# Mutating a nanobody against a Leifsonia monooxygenase

Our target was the antibiotic biosynthesis monooxygenase from Leifsonia sp. LS1.

Target sequence: MTMSTTLIATFTARAGEGATVARLIATYADVVRSEPGNERFEPFTDAEDDHRFVVVESYRDDDAFAAHLEARANADFNTELLHHIVEPASVLQFLHPAGA

Starting nanobody, numbered sequentially like the target: QVQLQESGGGLVQPGGSLRLSCAASGLINTIVYMGWFRQAPGKEREFVAMINVGVGKTDYADSVKGRFTISRDNGKNTVYLQMDSLKPEDTAVYYCAAQFPGSPSPRAPEDYASWGQGTQVTVSS

The predicted pose of the binder on its target:
Amino acid sequence: MTMSTTLIATFTARAGEGATVARLIATYADVVRSEPGNERFEPFTDAEDDHRFVVVESYRDDDAFAAHLEARANADFNTELLHHIVEPASVLQFLHPAGA
Amino acid sequence: QVQLQESGGGLVQPGGSLRLSCAASGLINTIVYMGWFRQAPGKEREFVAMINVGVGKTDYADSVKGRFTISRDNGKNTVYLQMDSLKPEDTAVYYCAAQFPGSPSPRAPEDYASWGQGTQVTVSS
Repeated sequence: MTMSTTLIATFTARAGEGATVARLIATYADVVRSEPGNERFEPFTDAEDDHRFVVVESYRDDDAFAAHLEARANADFNTELLHHIVEPASVLQFLHPAGA
Repeated sequence: QVQLQESGGGLVQPGGSLRLSCAASGLINTIVYMGWFRQAPGKEREFVAMINVGVGKTDYADSVKGRFTISRDNGKNTVYLQMDSLKPEDTAVYYCAAQFPGSPSPRAPEDYASWGQGTQVTVSS
């Protein structure tokens, strides 16, 4: 049985850099959605703070998620992102379906 | 912003076993892989084993496959390396390392940003 890998990634834009981060994640989302194993890549901001980003992600299986982590586009995006966020890296929370 | 502390190294006879531990603290929710690497005198640091901390997928260097087992303790932020059937060739300083998002090579030491101080494993008669 193959289990989808589902996670939330969060990060906070530095003061005044919300639009920059939004543009970076929007461009990157198009790339991620074209990955064969990606099922979901949906960026959001907190409804009360447009500097706080939440990305909902899902991948067909663990191998698809590994391929995502190892892609050049992932490295390029994260290298640029770190210049514009307060955290030292994206904060990850892995999820299971409730009641599974 | 992640600190790693290894323990469990020592002197053991060939055929013996050791269990290494690596405790992670700090911003541990930024870690995607934890790995074990080793370095013998005069050699480059080499990949031993890794685990994806979110999904539990593991990988091993061919030289240790079947003898070493990497595992993670749920809720304790600790990764273990069980080393069985130890050989003199396994003698090295063993390092725990953590990889964060944006680093593409889970086997490559240059892609790990946080490292422990190392623990000596010596396999000798």

Every structure and binding outcome here was predicted by computer, and none was measured.

## 1. F100I

We began in the nanobody's CDR3, where Phe100 grazed the target's Ala89. With F100I, predicted affinity was severely compromised. The model could not place the variant reliably, and so faint a contact hardly explained the loss. Perhaps the ring helped support its own loop.

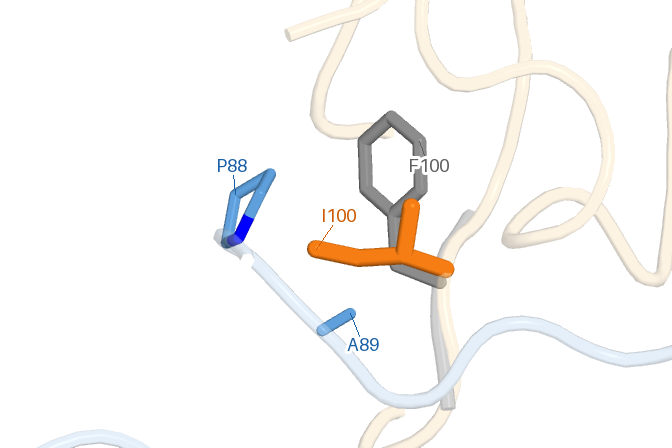
F100I near the target's Pro88 and Ala89, with the old side chain gray, the new one orange and target residues blue. Only one of the repeated predictions is pictured each time, with dashes for its possible hydrogen bonds; the discussion ignores those that don't recur across predictions.

## 2. G54K

Over in CDR2, Gly54 lay just within reach of the target's Phe94. The predicted effect of G54K on binding, judged against the parent sequence, was a reduction. No dependable pose emerged. Glycine allows tight turns and close approaches, and a long side chain may have hindered either.

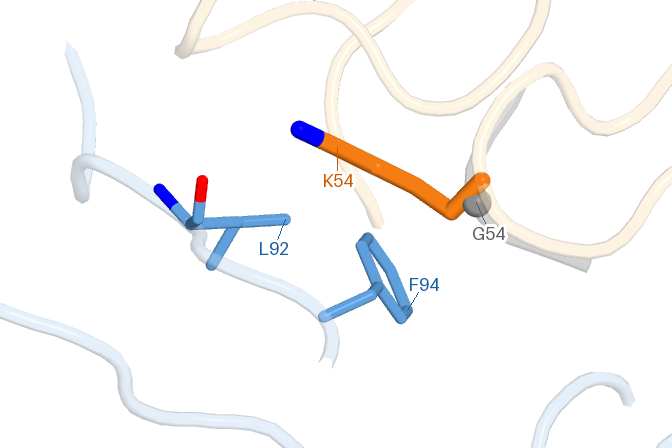
G54K laid onto the parent's pose, with the target's Leu92 and Phe94.

## 3. V55A and P104R

This variant paired V55A with P104R. Val55 in CDR2 had rested against the target's Thr5, Asp62 and Phe94, and Pro104 in CDR3 against its Glu70 and Ala75. When the pair was modeled, the complex was greatly destabilized, and its geometry became uncertain. Alanine offers less packing surface, and replacing proline loosens a backbone, so either could have been responsible.

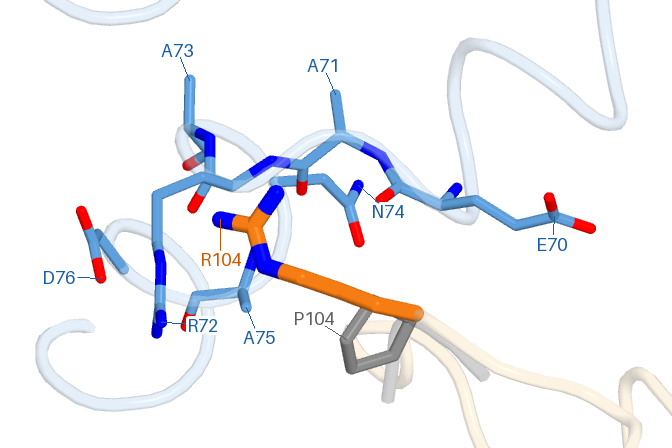
P104R laid onto the parent's pose, with the target's stretch from Glu70 to Asp76.

## 4. V32L and V55I

Next came V32L, where CDR1 met the target's Leu69, and V55I, at the contact with its Thr5, Asp62 and Phe94. With both in place, predicted binding fell. We had no trustworthy contacts to inspect. Each mutation added just one carbon, so at least one site may have been a snug fit already.

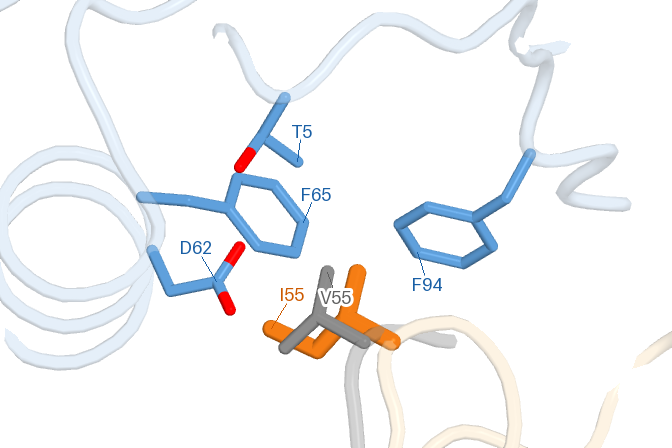
V55I among the target's Thr5, Asp62, Phe65 and Phe94.

## 5. S105A

Ser105 in CDR3 had no consistent contact with the target. Predicted affinity for S105A was compromised, and the binding mode was unresolved. The contacts gave no explanation, though the hydroxyl might have steadied the loop between its prolines.

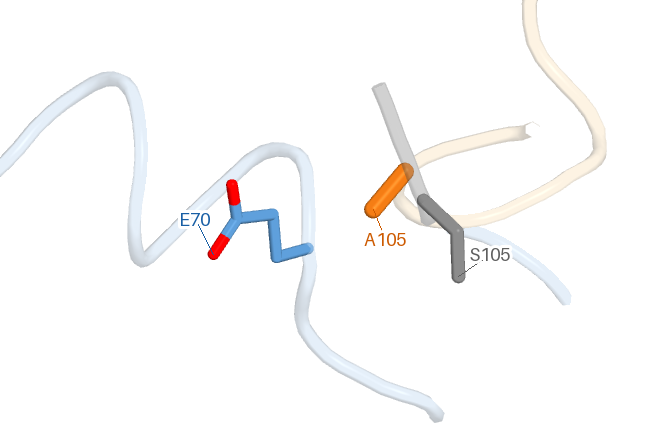
S105A near the target's Glu70.

## 6. G102S

Staying in CDR3, Gly102 hydrogen-bonded through its backbone to the target's Asn74. Against the parent sequence, G102S brought a reduction in computed binding, with no settled pose. Serine has the same backbone groups, but its side chain may have crowded the approach or disfavored the loop's shape.

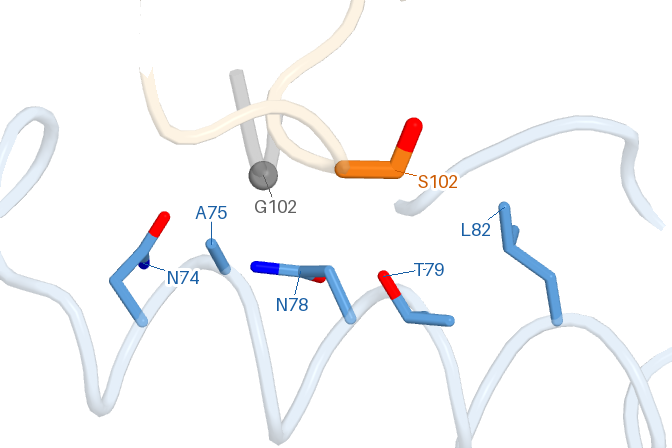
G102S with the target's Asn74, Ala75 and Asn78.

## 7. N29V and P106N

Here N29V came with P106N. Asn29 in CDR1 had formed a main-chain hydrogen bond with the backbone of the target's Leu92, while Pro106 in CDR3 leaned on its Glu70. The modeled complex was sharply destabilized and could not be positioned with confidence. Either mutation might have reshaped its loop, and we could not divide the blame.

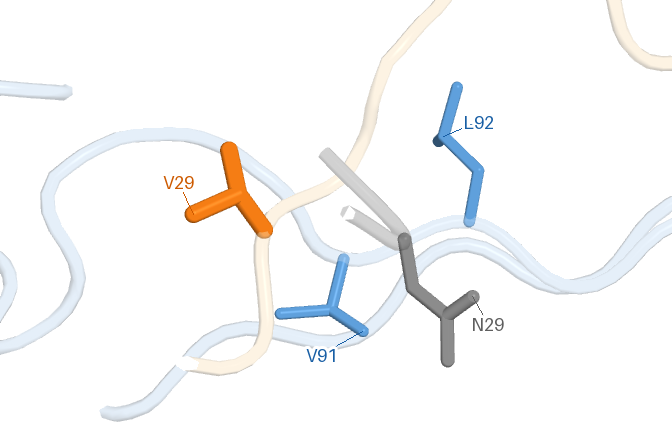
N29V laid onto the parent's pose, with the target's Val91 and Leu92.

## 8. Y33W

Tyr33 in CDR1 sat against Leu69, on a helix of the target. With Y33W in place, predicted binding dropped. The pose was unclear, but tryptophan's broad, rigid rings may have fitted poorly against that helix.

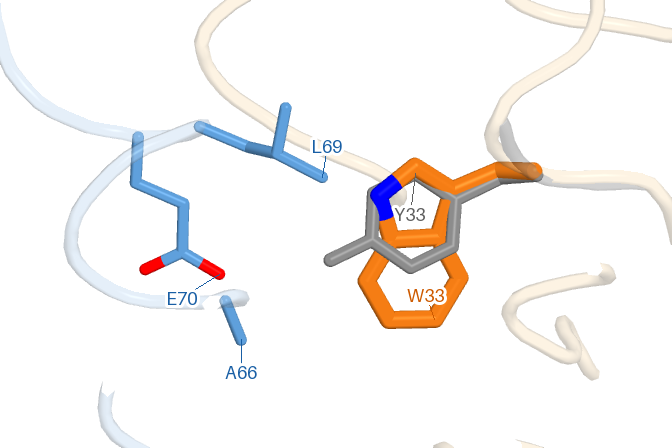
Y33W facing the target's Ala66, Leu69 and Glu70.

## 9. P106A

Now Pro106, which lay against the target's Glu70, was mutated alone. Expected affinity for P106A was compromised, and no reliable arrangement was found. Proline supplies both a packing surface and a constrained backbone, and alanine probably gave up some of each.

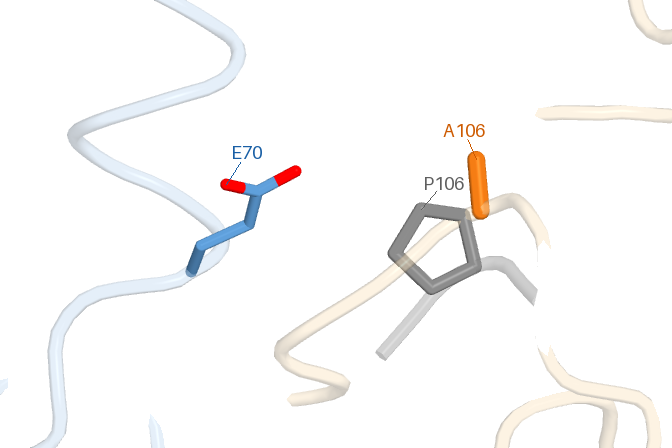
P106A beside the target's Glu70.

## 10. Y33I and S103N

Y33I and S103N both concerned the target's Leu69, which Tyr33 pressed against and Ser103 in CDR3 only brushed. Their joint effect on predicted binding was a reduction, leaving the interface undefined. Short, branched isoleucine may have lacked reach, although the asparagine could equally have been responsible.

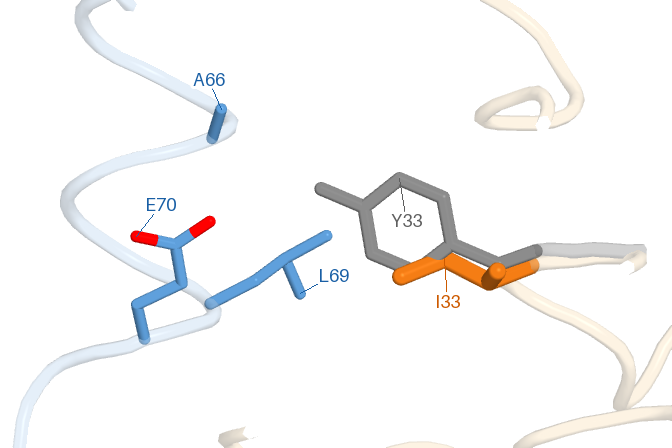
Y33I with the target's Ala66, Leu69 and Glu70.

## 11. G54M and K57D

Back in CDR2, G54M accompanied K57D. Gly54 had skimmed the target's Phe94, and Lys57 had formed a salt bridge with its Asp63. When these were modeled, the complex was strongly destabilized, with no convincing pose. Aspartate would likely be repelled by the target's Asp62 and Asp63, but losing the glycine had been costly before and may have contributed again.

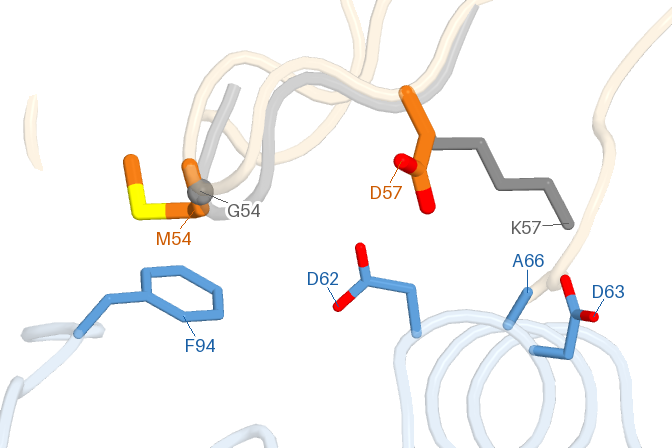
G54M and K57D laid onto the parent's pose, with the target's Asp62, Asp63, Ala66 and Phe94.

## 12. V32W and G102F

V32W and G102F put aromatic rings where Val32 had met the target's Leu69 and Gly102 had bonded to its Asn74. With the two in place, computed binding declined, and the placement was doubtful. Crowding seemed plausible, since the earlier variants that enlarged these positions had also lost ground.

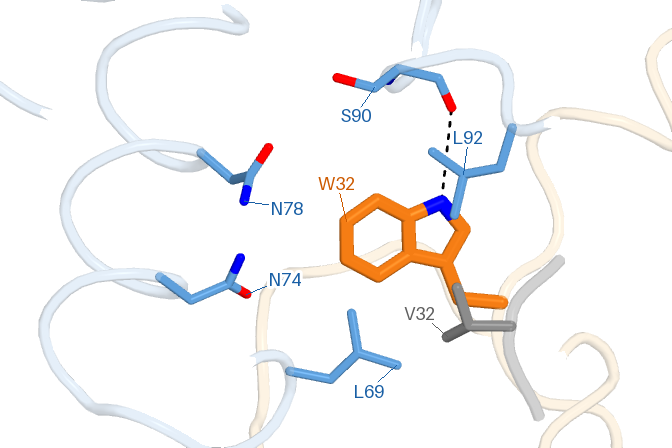
V32W among the target's Leu69, Asn74, Asn78, Ser90 and Leu92.

## 13. Y33F

Y33F removed only the hydroxyl from the tyrosine lying against the target's Leu69. Predicted affinity was badly compromised, and the model settled on no clear pose. The known contact did not explain so large a loss, but this site may have preferred a side chain with a polar tip.

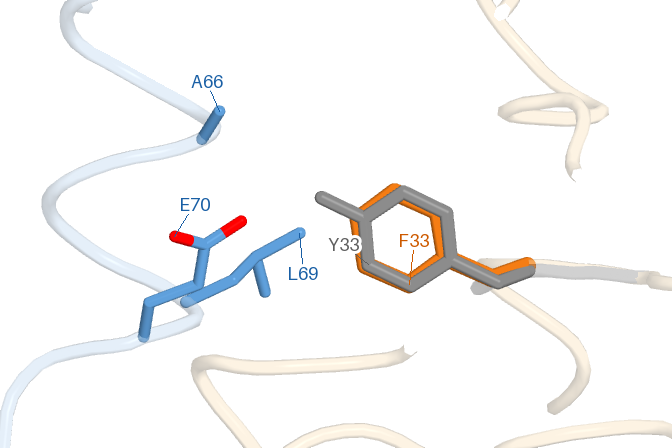
Y33F laid onto the parent's pose, with the target's Ala66, Leu69 and Glu70.

## 14. Y33R

Y33R replaced that same tyrosine, still resting on the target's Leu69. Its predicted effect on binding, judged against the parent sequence, was a large improvement, and this variant became the new parent.

Arg33 kept the contact with Leu69, while the nanobody's Val55 traded the target's Phe94 for its Phe65. Why arginine? Its flexible stem can lie along a leucine while holding a positive tip near the target's acidic Glu70, something tryptophan, isoleucine and phenylalanine could not offer. That was only an inference, as this structure showed no salt bridge between them.

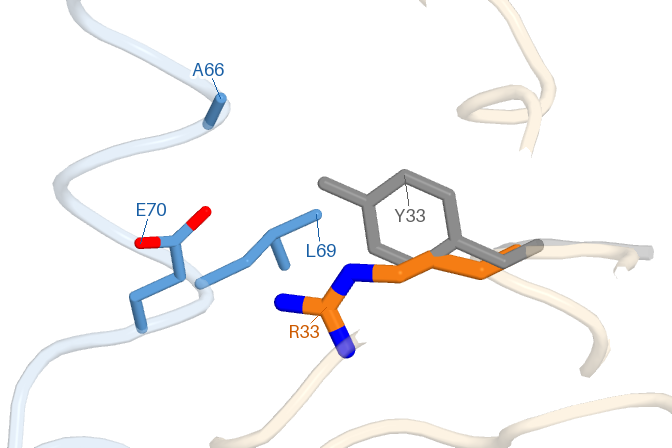
Y33R facing the target's Ala66, Leu69 and Glu70.

## 15. L27T and F100L

On the Y33R parent came L27T and F100L. Leu27 in CDR1 had nestled against the target's Pro88, and Phe100 had only grazed its Ala89. When the pair was modeled, the complex was destabilized, so neither was kept.

Leu100 made firmer contact with Ala89, but Thr27 scarcely reached Pro88. Lost hydrophobic packing may have outweighed the gain. Then again, F100I had also fared poorly, so the missing ring could have mattered too.

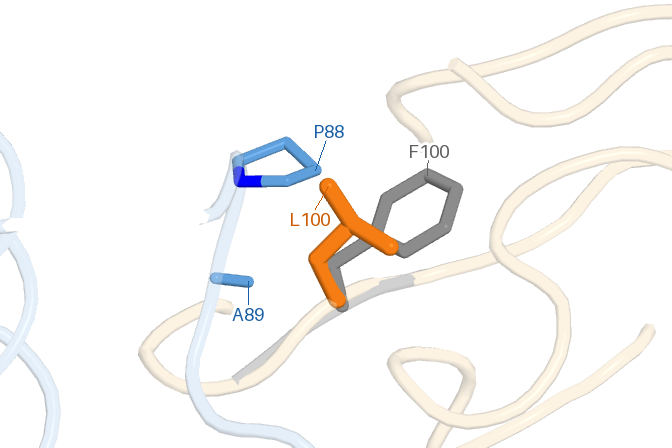
F100L near the target's Pro88 and Ala89.

## 16. N52L and G56S

N52L and G56S, both in CDR2, were also made on the Y33R parent. Asn52 had lightly touched the target's Ala66 and Leu69, and Gly56 had no lasting contact. With both in place, predicted binding rose, and they were carried forward.

Leu52 settled against the target's Phe65 and Ala66, while Ser56 just reached its Asp62. Elsewhere in the nanobody, Val55 let go of Phe65, and Arg33 gained a salt bridge with the target's Glu70. Leucine plausibly suited that nonpolar patch better than asparagine, but neither mutation was tried alone, so the credit stayed with the pair.

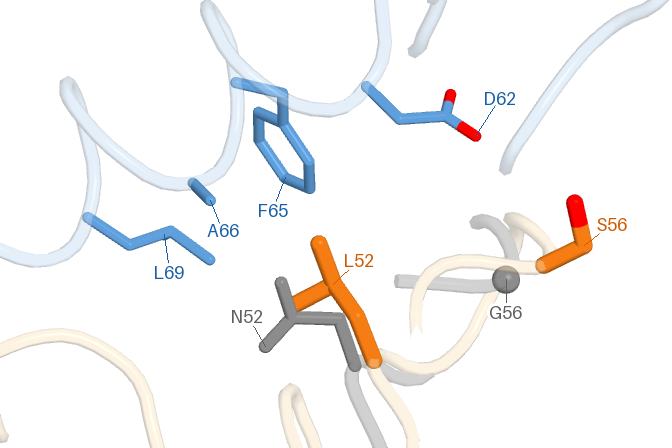
N52L and G56S with the target's Asp62, Phe65, Ala66 and Leu69.

## What the predictions favored

The best design carried Y33R, N52L and G56S. It had a confidently modeled interface and was predicted to bind far better than the start.

Final sequence: QVQLQESGGGLVQPGGSLRLSCAASGLINTIVRMGWFRQAPGKEREFVAMILVGVSKTDYADSVKGRFTISRDNGKNTVYLQMDSLKPEDTAVYYCAAQFPGSPSPRAPEDYASWGQGTQVTVSS

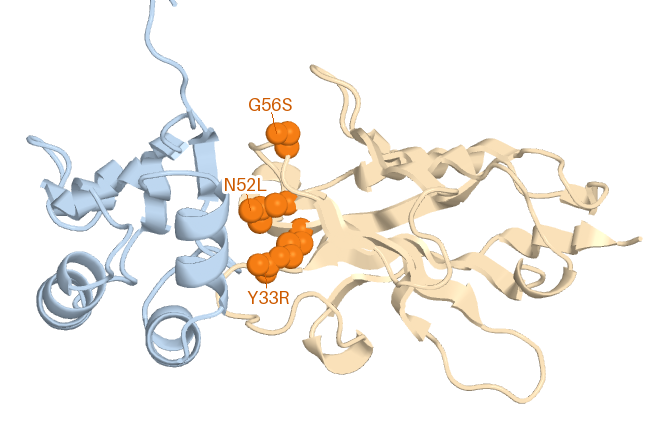
The final complex, with the target pale blue, the nanobody pale orange and the side chains that differ from the start as orange spheres.

So what did this target want? Along its helical surface from Asp62 to Glu70, the predictions favored nonpolar packing flanked by positive charge. The nanobody's Leu52 covered the target's Phe65 and Ala66, and Val32 met its Leu69. Arg33, the clearest single gain, lay on Leu69 and paired with Glu70. Lys57 paired with Asp63 and rested on Asp62 and Ala66, while Val55 sat against Thr5 and Asp62.

Around that core, they favored keeping the loops as they were. In CDR3, that meant Gly102 for its backbone bond to the target's Asn74, Pro104 against Glu70 and Ala75, and Pro106 against Glu70. At the other edge, the nanobody's Gln1 and Leu27 covered the target's Pro88, Thr30 met Ala89 and Val91, and Asn29 bonded to the backbone of Leu92.

The predictions argued against purely hydrophobic replacements at nanobody position 33, side chains at Gly54 or Gly102, and removing Pro106. Less certainly, since these came in pairs, they disfavored acid at 57, extra bulk at 32, resizing Val55 and shortening Leu27. Even Phe100 and Ser105, with little or no target contact, were best left alone.